# A minibinder against a bacterial aromatic amino acid beta-eliminating lyase/threonine aldolase

The binder covered a surface of this enzyme formed by several helices and their neighbouring loops, with hydrophobic side chains in the middle and charged ones around the edge. All structures and outcomes described here were computed, and none came from an assay.

Target sequence: MRVVDLRSDTVTLPTPEMRRAMYEAEVGDDVYREDPTINRLEELAAHMTGKEAGLFVTSGTMGNQVAAMVHTQKSDEIICEAESHIYYYEVGGLACLSGAQPRPIAAKHGILTPELIRGAIRNPSDVHVPRTGLICLENTHNRAGGTVYPMDVLAGIKALAKEYGIPVHMDGARIFNAAVALKKDVREIAQHADTVQLCLSKGLGAPRSGFTAGRTARTY

Starting binder, 87 residues: GSSSEKVPKKFQKIIAELMKSGKLSKEDLKDLIAVLKYLKENEPEYAQEFVDILLEMLVEQGLLEPDEGDVDFDEFMEAIEEWYKEN

Backbone model:
């Protein structure tokens, strides 16, 4: 009711009206923010991640796909780890919903290194290749066994992304697991990404929900 | 704390029902425990607000009565942790 529920895995799930609504969530005064309790969770998510705003989404999949759609344009390429949730699952949503080509990279322990990412970034002078439009990280990396990005690796990725002007999205569904394991403030981890997908209320207060918080909520 | 109280008992029944219906997984509870641990250690001033918000959402769904949503953070966290360990 308050947000679109992506229960079905069809290639036509987002309508033009739904895409417009997701886009408008970037401006902070969303027409779809009707529940005061949800607004409170969005504010808490933004606070805990050090981002300017949070957006309630009906699932972690929706959170990842919204971020991809916001950050990219059709025909962009998206660097991601080969077993990351955004690529390995989500029913081809990068291709279907964003019109972007995934560039999956097999990485030891599910950890994309700056060196691996640099080697995957496309040459912008080559008219035959897509533009690298987004770098996607998953932290912790569930299929790799809940592995946690080292802080120096995240810093290297942020520096590389800044060098090339490429945004970073973090699938942080388990970012609190990473923060607890590292004994770090979530903001220290989240600062390395422009948007972060995270789960605060999954399973108790709302069915299988997630939040996207980001610099993109301000640049949204 | 080791206490499982009357209000936490009702709450644990709600968890069990959500688990049985497939609306809540054990992995969801593990993830929630990580959030609660994080809040206790790093954001204690927001911990009760987070719990209050979750309980309000349960009241809105009709799963709790309004007067059953007055559970402090430590009681809530203990109830979740105990359920997770026993199930």
């Amino acid at each position: 009711m308050r947000v679109v529920d992506l229960r079905s895995d069809t290639v036509t799930l987002p309508t033009p009206e739904m895409r417009r609504a997701m886009y408008e969530a970037e401006v902070g005064d969303d027409v779809y923010r009707e529940d005061p309790t949800i607004n409170r969770l969005e504010e808490l998510a933004a606070h805990m991640t050090g981002k300017e705003a949070g957006l309630f989404v009906t699932s972690g999949t929706m959170g990842n796909q919204v971020a991809a759609m916001v950050h990219t344009q059709k025909s962009d390429e998206i660097i991601c780890e080969a077993e990351s949730h955004i690529y390995y699952y989500e029913v081809g949503g990068l291709a279907c919903l964003s019109g972007a080509q995934p560039r999956p990279i097999a990485a030891k322990h599910g950890i994309l290194t700056p060196e691996l990412i640099r080697g995957a970034i496309r040459n912008p002078s080559d008219v035959h290749v897509p533009r690298t439009g987004l770098i996607c990280l998953e932290n912790t990396h569930n299929r790799a066994g809940g592995t946690v990005y080292p802080m120096d690796v995240l810093a290297g990725i942020k520096a590389l992304a800044k060098e090339y002007g490429i945004p970073v999205h973090m699938d942080g569904a388990r970012i609190f697991n990473a923060a607890v394991a590292l004994k770090k403030d979530v903001r220290e981890i989240a600062q390395h990404a422009d948007t972060v997908q995270l789960c605060l209320s999954k399973g108790l207060g709302a069915p299988r929900s997630g939040f996207t918080a980001g610099r993109t909520a301000r640049t949204y | 704390g080791s206490s499982s109280e009357k209000v936490p008992k009702k709450f644990q029944k709600i968890i069990a029902e959500l688990m049985k219906s497939g609306k809540l997984s054990k992995e969801d509870l593990k993830d929630l425990i990580a959030v609660l641990k994080y809040l206790k250690e790093n954001e204690p001033e927001y911990a009760q607000e987070f719990v209050d918000i979750l309980l309000e959402m349960l009241v809105e769904q009709g799963l709790l009565e309004p007067d059953e949503g007055d559970v402090d953070f430590d009681e809530f966290m203990e109830a979740i942790e105990e359920w997770y360990k026993e199930n």

Each trial made substitutions in the incumbent, the best binder up to that point, and was compared with it.

## The face around target Leu44

Trial 1 changed leucine 39 to phenylalanine, where the leucine had only grazed target Met48. One would have expected the variant to bind about as tightly as the incumbent. The ring packed against target Leu44 and Met48, but binder Phe50 lost target Leu41, perhaps cancelling the gain. The starting design stayed.

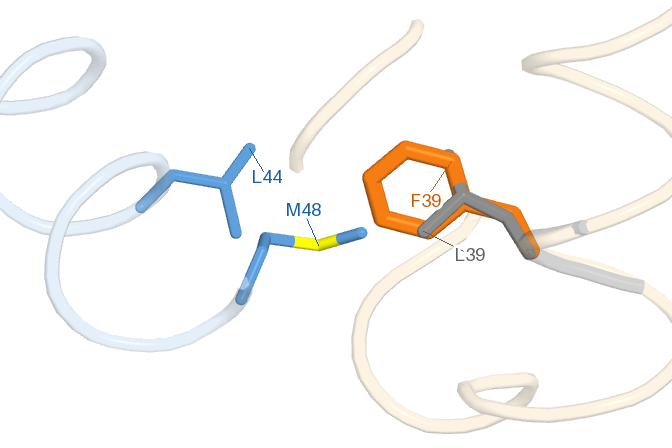
Leucine 39 to phenylalanine beside target Leu44 and Met48, with the old side chain gray, the new one orange and target residues blue. Only one of the repeated predictions is pictured each time, with dashes for its possible hydrogen bonds; the discussion ignores those that don't recur across predictions.

Trial 2 combined leucine 24 to glutamine, glutamate 43 to aspartate and phenylalanine 50 to methionine. The leucine had rested on target Gly203, the glutamate had bonded to target His47 and Arg187, and the phenylalanine had covered target Leu41, Leu44 and Leu200. Predicted affinity fell sharply relative to the incumbent. The glutamine added backbone hydrogen bonds and the methionine kept the ring's partners, but the shorter aspartate lost His47. Binder Ala34 and Met57 also shed contacts, and no single substitution could be blamed.

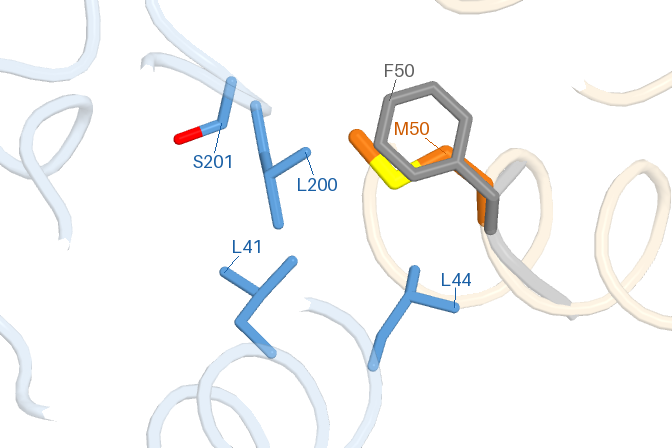
Phenylalanine 50 to methionine among target Leu41, Leu44, Leu200 and Ser201.

Trial 3 changed tyrosine 38 to arginine, tyrosine 46 to glutamine and leucine 58 to proline. The first tyrosine had packed against target Phe176, Ala179, Asp185 and Val186, the second against target Leu44 and His47, while the leucine had brushed target Leu204. Incorporating these was predicted to reduce affinity greatly. No reliable bound arrangement emerged. Removing aromatic rings and putting proline into a helix were both plausible causes.

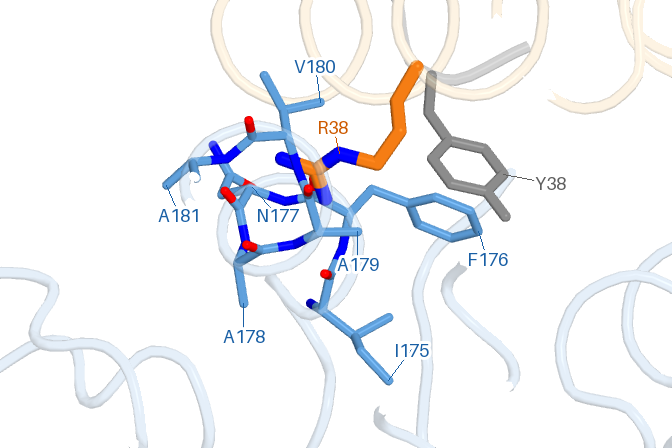
Tyrosine 38 to arginine, overlaid on the earlier design's pose, near target Phe176, Ala179 and Val180.

## Binder helix 3

Trial 4 changed glutamate 56 to serine, at a position that barely reached target Thr37. Against the incumbent, the variant was computed to be roughly equivalent. Serine made similarly faint contact, suggesting that the glutamate had contributed little here.

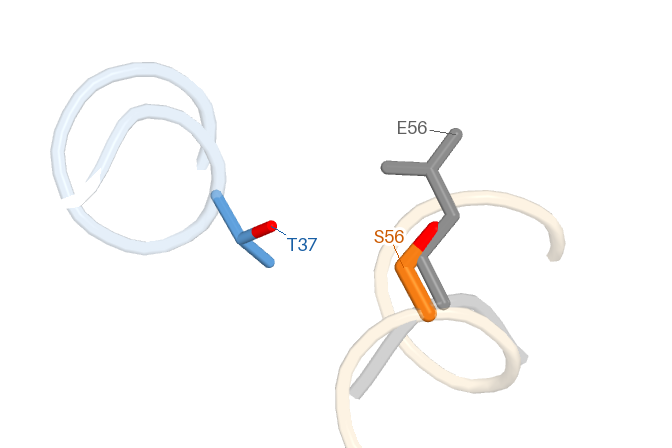
Glutamate 56 to serine beside target Thr37.

Trial 5 changed leucine 54 to phenylalanine, where the leucine had packed against target Ser201. The variant was expected to bind more weakly than the incumbent. The ring lay on target Leu204 instead, while binder Leu32 and Phe76 lost that residue and binder Phe50 lost target Leu41. The extra bulk probably displaced well-fitted neighbours.

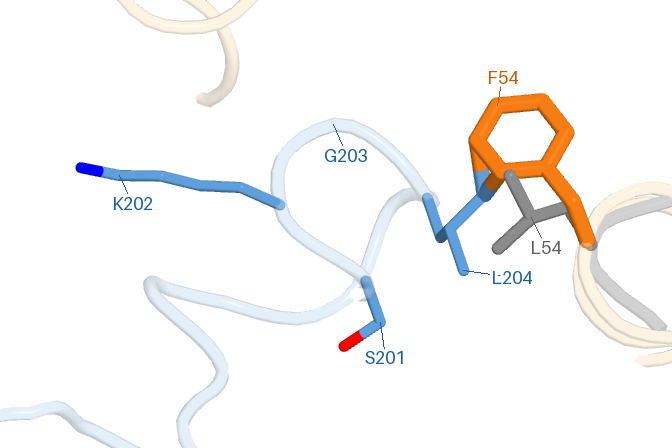
Leucine 54 to phenylalanine along target Ser201 to Leu204.

Trial 6 changed isoleucine 53 to leucine, where the isoleucine had sat against target Thr37, Arg40 and Leu41. Modelled affinity increased, and the variant became the incumbent. Leucine kept the same partners, while binder Glu49 and Glu56 settled against target Arg40 and Thr37, and binder Met57 traded Thr37 for target Ile38. Leucine branches farther from the backbone and suits helices better, which may have improved the fit.

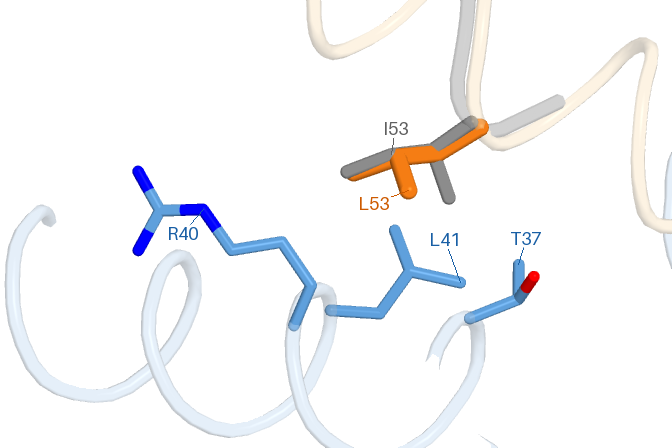
Isoleucine 53 to leucine against target Thr37, Arg40 and Leu41.

Trial 7 changed leucine 58 to methionine. In the new incumbent, this leucine lay on target Leu204 and Gly205. Incorporating methionine was predicted to leave affinity about the same. It covered the same residues, apparently an even exchange of hydrophobic side chains, and was not retained.

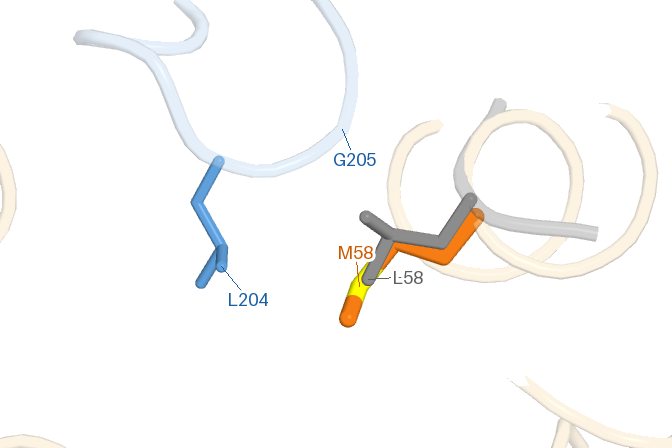
Leucine 58 to methionine over target Leu204 and Gly205.

## The rim of the interface

Trial 8 combined lysine 37 to glutamine, asparagine 42 to arginine and glutamate 60 to lysine. The lysine had had no stable partner, the asparagine had grazed target Lys184, and the glutamate had hydrogen-bonded to target Thr37 while lying near the like charge of target Asp35. The variant was computed to bind better than the incumbent, and all three substitutions were carried forward.

The arginine packed against Lys184 and formed a salt bridge with target Asp185. The new lysine paired with Asp35 and kept the Thr37 bond, while the glutamine just reached target Val180. Better charge matching was the likely reason, though no substitution was tested alone.

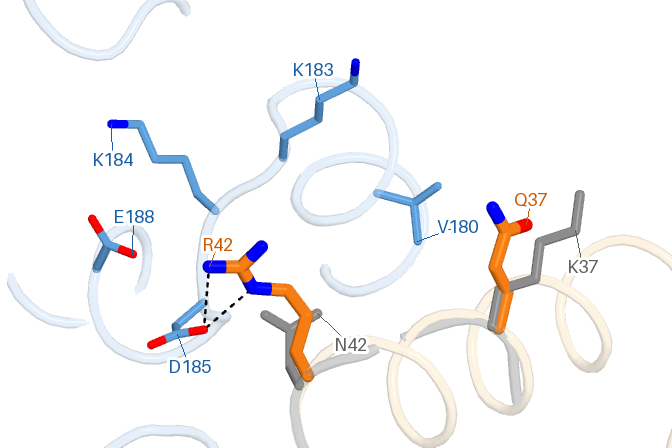
Asparagine 42 to arginine and lysine 37 to glutamine near target Val180, Lys184 and Asp185.

Trial 9 changed valine 7 to lysine, leucine 24 to methionine and tyrosine 46 to phenylalanine. The valine had been clear of the target, the leucine on target Gly203 and the tyrosine on target Leu44 and His47. One would have expected binding about as tight as the incumbent's. The lysine found no partner, the phenylalanine kept the tyrosine's, and the methionine additionally reached target Leu204, to no evident benefit. None was kept.

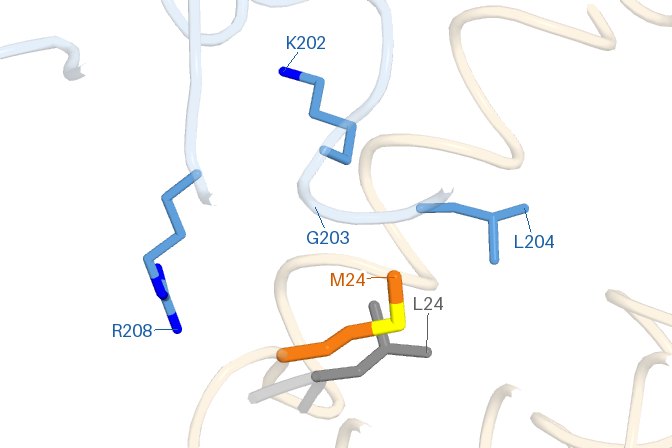
Leucine 24 to methionine near target Lys202, Gly203, Leu204 and Arg208.

## Binder helix 2 and its neighbours

Trial 10 changed aspartate 31 to serine, leucine 32 to glutamine and glutamate 49 to aspartate. The aspartate had formed a salt bridge with target Arg174 and a hydrogen bond with target Asn177. The leucine had packed against target Lys202 and Leu204, and the glutamate had paired with target Arg40. Predicted affinity decreased relative to the incumbent. Serine made only a hydrogen bond to Arg174, glutamine gained the backbone of target Leu200 but lost Lys202, and the new aspartate kept its salt bridge without the packing. Lost charge pairing and reduced packing may both have mattered.

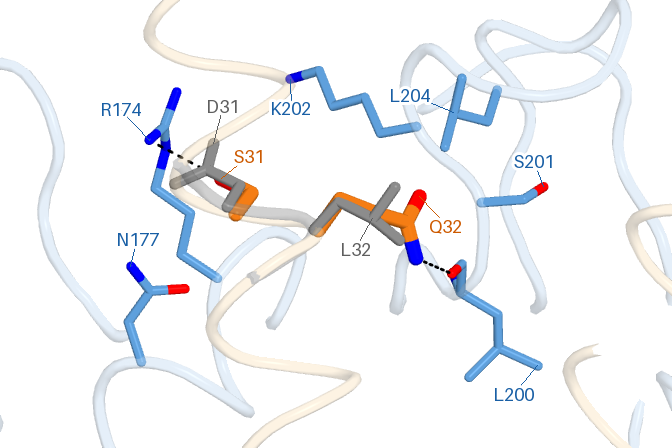
Leucine 32 to glutamine and aspartate 31 to serine near target Arg174, Asn177, Leu200, Lys202 and Leu204.

Trial 11 changed alanine 34 to glycine, removing a methyl group that had packed against target Asn177. Incorporating glycine was predicted to reduce affinity. It made only glancing contacts, binder Asp31 lost its bond to Asn177, and both Asp31 and binder Leu32 came off target Lys202. The methyl probably filled a small space and steadied the helix.

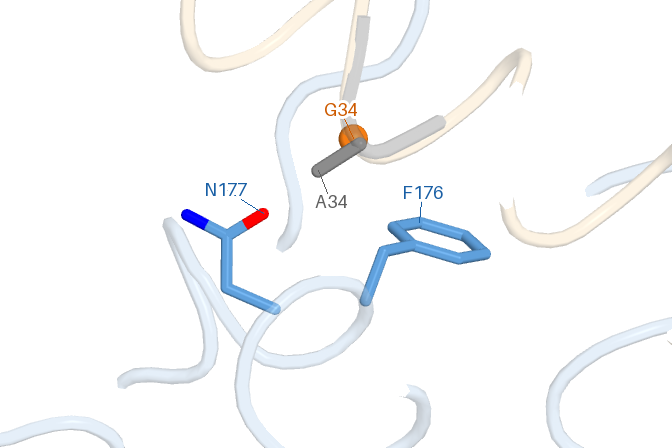
Alanine 34 to glycine beside target Phe176 and Asn177.

Trial 12 changed tyrosine 46 to phenylalanine alone, where the ring had rested on target Leu44 and His47. The computed outcome was equivalent to the incumbent, which stayed. Phenylalanine preserved the packing, implying that the hydroxyl was dispensable.

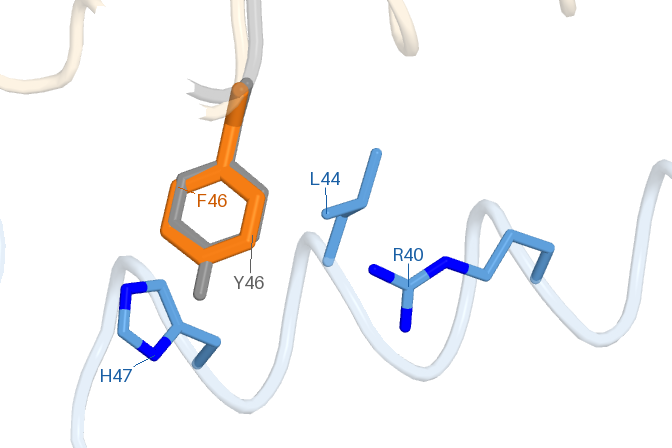
Tyrosine 46 to phenylalanine near target Arg40, Leu44 and His47.

Trial 13 combined aspartate 31 to glutamate, arginine 42 to lysine and leucine 53 to isoleucine. The aspartate had engaged target Arg174, Asn177 and Lys202, the arginine target Lys184 and Asp185, and the leucine target Thr37, Arg40 and Leu41. The variant was expected to bind more weakly than the incumbent. The salt bridges survived, but glutamate lost Asn177 and Lys202, and lysine lost Lys184. Isoleucine kept its partners while undoing trial 6. Conserving charge seemed insufficient when side-chain shapes changed.

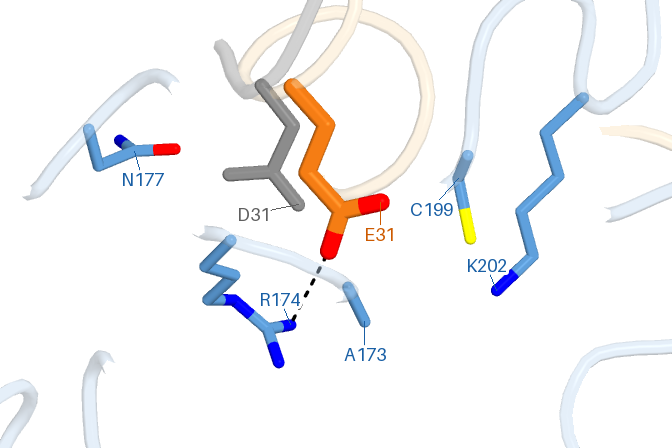
Aspartate 31 to glutamate near target Arg174, Asn177 and Lys202.

Trial 14 changed phenylalanine 11 to tryptophan, leucine 32 to tyrosine and glutamate 49 to proline. The phenylalanine had made no lasting target contact, the leucine had touched target Lys202 and Leu204, and the glutamate had paired with target Arg40. Modelled affinity dropped below the incumbent's. Tryptophan stayed off the target and tyrosine added target Ser201, but proline gave up the salt bridge and may have distorted helix 3.

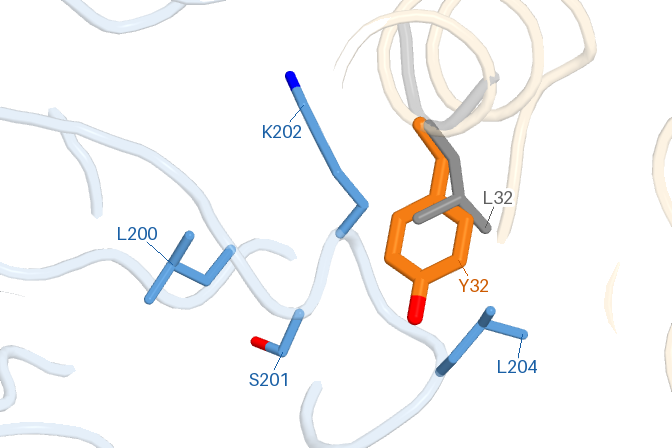
Leucine 32 to tyrosine against target Leu200, Ser201, Lys202 and Leu204.

Trial 15 changed leucine 32 to phenylalanine, leucine 58 to isoleucine and phenylalanine 76 to tryptophan. The old residues had packed, respectively, against target Lys202 and Leu204, target Gly205, and target Leu204. Incorporating them was predicted to make little difference to affinity, and the incumbent remained. The new phenylalanine extended to target Leu200 and Ser201 and the isoleucine reached Leu204, while tryptophan left the interface. Gains and losses may have balanced.

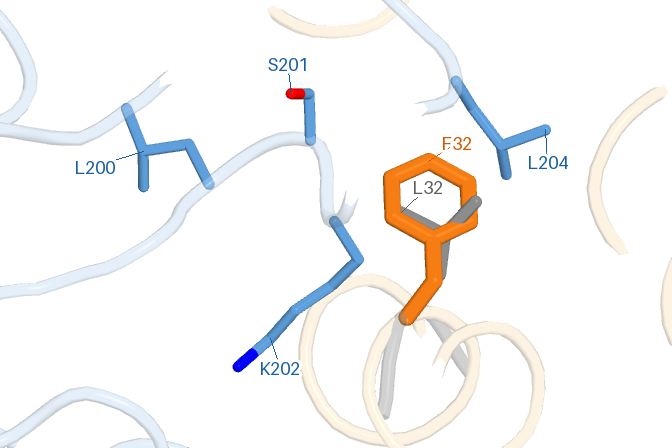
Leucine 32 to phenylalanine against target Leu200, Ser201, Lys202 and Leu204.

## Around target Thr37, Phe176 and Leu200

Trial 16 combined phenylalanine 11 to asparagine, leucine 53 to tyrosine and glutamate 56 to isoleucine. The phenylalanine had lain away from the target, the leucine against target Thr37, Arg40 and Leu41, and the glutamate had hydrogen-bonded to Thr37. Against the incumbent, computed binding was far worse. Tyrosine kept the leucine's partners and isoleucine packed against Thr37, but that threonine lost its hydrogen bonds from binder positions 56 and 60. Crowding by the tyrosine, or weaker binder folding with asparagine at position 11, could also have contributed.

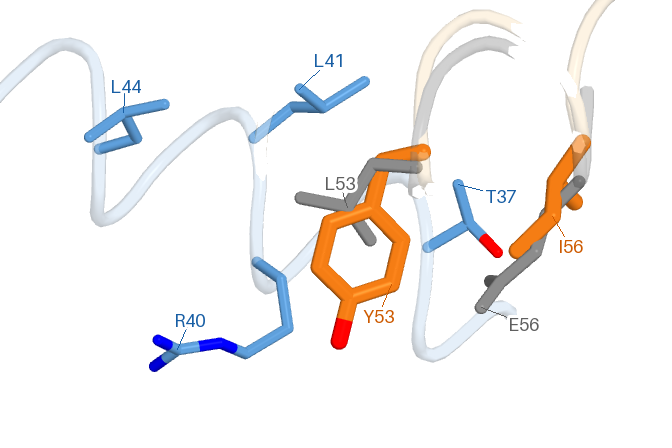
Leucine 53 to tyrosine and glutamate 56 to isoleucine near target Thr37, Arg40, Leu41 and Leu44.

Trial 17 changed tyrosine 38 to lysine, methionine 57 to histidine and lysine 60 to phenylalanine. The tyrosine had covered target Phe176, Ala179, Asp185 and Val186. The methionine had spanned target Thr37, Ile38, Gly205 and Ala206, and the lysine had bonded to target Asp35 and Thr37. One would have expected much weaker binding than the incumbent's. The variant could not be placed on the target with confidence. As in trial 3, a positive charge had replaced the ring at position 38, a suggestive parallel that did not isolate the cause.

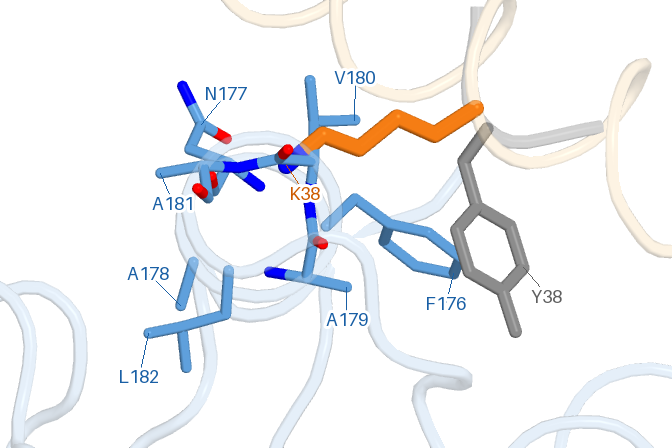
Tyrosine 38 to lysine, overlaid on the earlier design's pose, near target Phe176, Ala179 and Val180.

Trial 18 changed proline 8 to lysine, phenylalanine 50 to tyrosine and leucine 53 to isoleucine. The proline had had no target partner, the phenylalanine had touched target Leu200, and the leucine target Thr37, Arg40 and Leu41. Predicted affinity roughly matched the incumbent's, and the variant was not adopted. Lysine stayed clear of the target and isoleucine lost Thr37. Tyrosine reached target Leu44 and hydrogen-bonded to the Leu200 backbone, possibly offsetting the return to isoleucine.

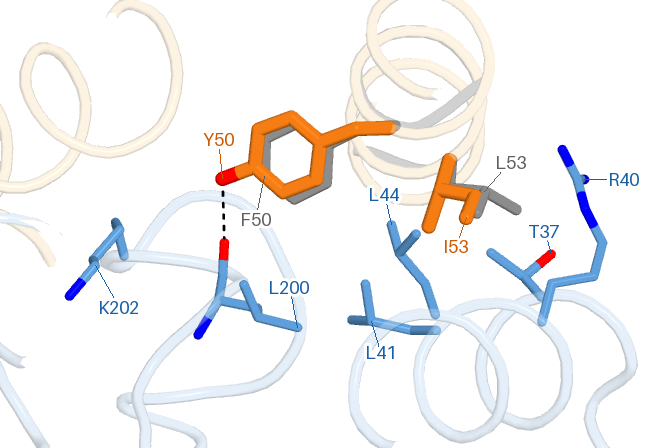
Leucine 53 to isoleucine and phenylalanine 50 to tyrosine near target Thr37, Arg40, Leu41, Leu44 and Leu200.

## The whole interface

The best design came from trial 8 and carried isoleucine 53 to leucine, lysine 37 to glutamine, asparagine 42 to arginine and glutamate 60 to lysine. Its interface was confidently modelled, and it was predicted to bind better than the starting design.

Final binder: GSSSEKVPKKFQKIIAELMKSGKLSKEDLKDLIAVLQYLKEREPEYAQEFVDLLLEMLVKQGLLEPDEGDVDFDEFMEAIEEWYKEN

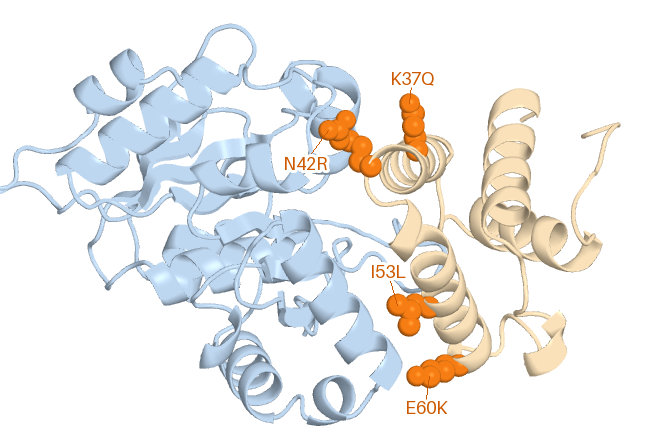
The final complex, with the target pale blue, the binder pale orange and side chains that differ from the start as orange spheres.

The predictions favored a hydrophobic centre of closely fitting side chains. On the binder, this meant leucine at 53 against target Leu41, leucine at 54 against target Ser201, and alanine at 34 against target Asn177. Binder Tyr38 on target Phe176 and binder Met57 by target Ile38 appeared worth preserving. Binder positions 46 and 50 accommodated either aromatic ring tried, and positions 32 and 58 tolerated some hydrophobic alternatives, although much of this evidence came from combined substitutions.

At the edge, the predictions favored complementary charges of suitable length: binder Asp31 facing target Arg174, binder Glu43 facing target Arg187 and His47, binder Glu49 facing target Arg40, binder Arg42 facing target Asp185, and binder Lys60 facing target Asp35. They disfavored phenylalanine at binder position 54 and glycine at 34. Less directly, they argued against proline in helix 3, a positive charge at 38, tyrosine at 53, and giving up the hydrogen bonds to target Thr37.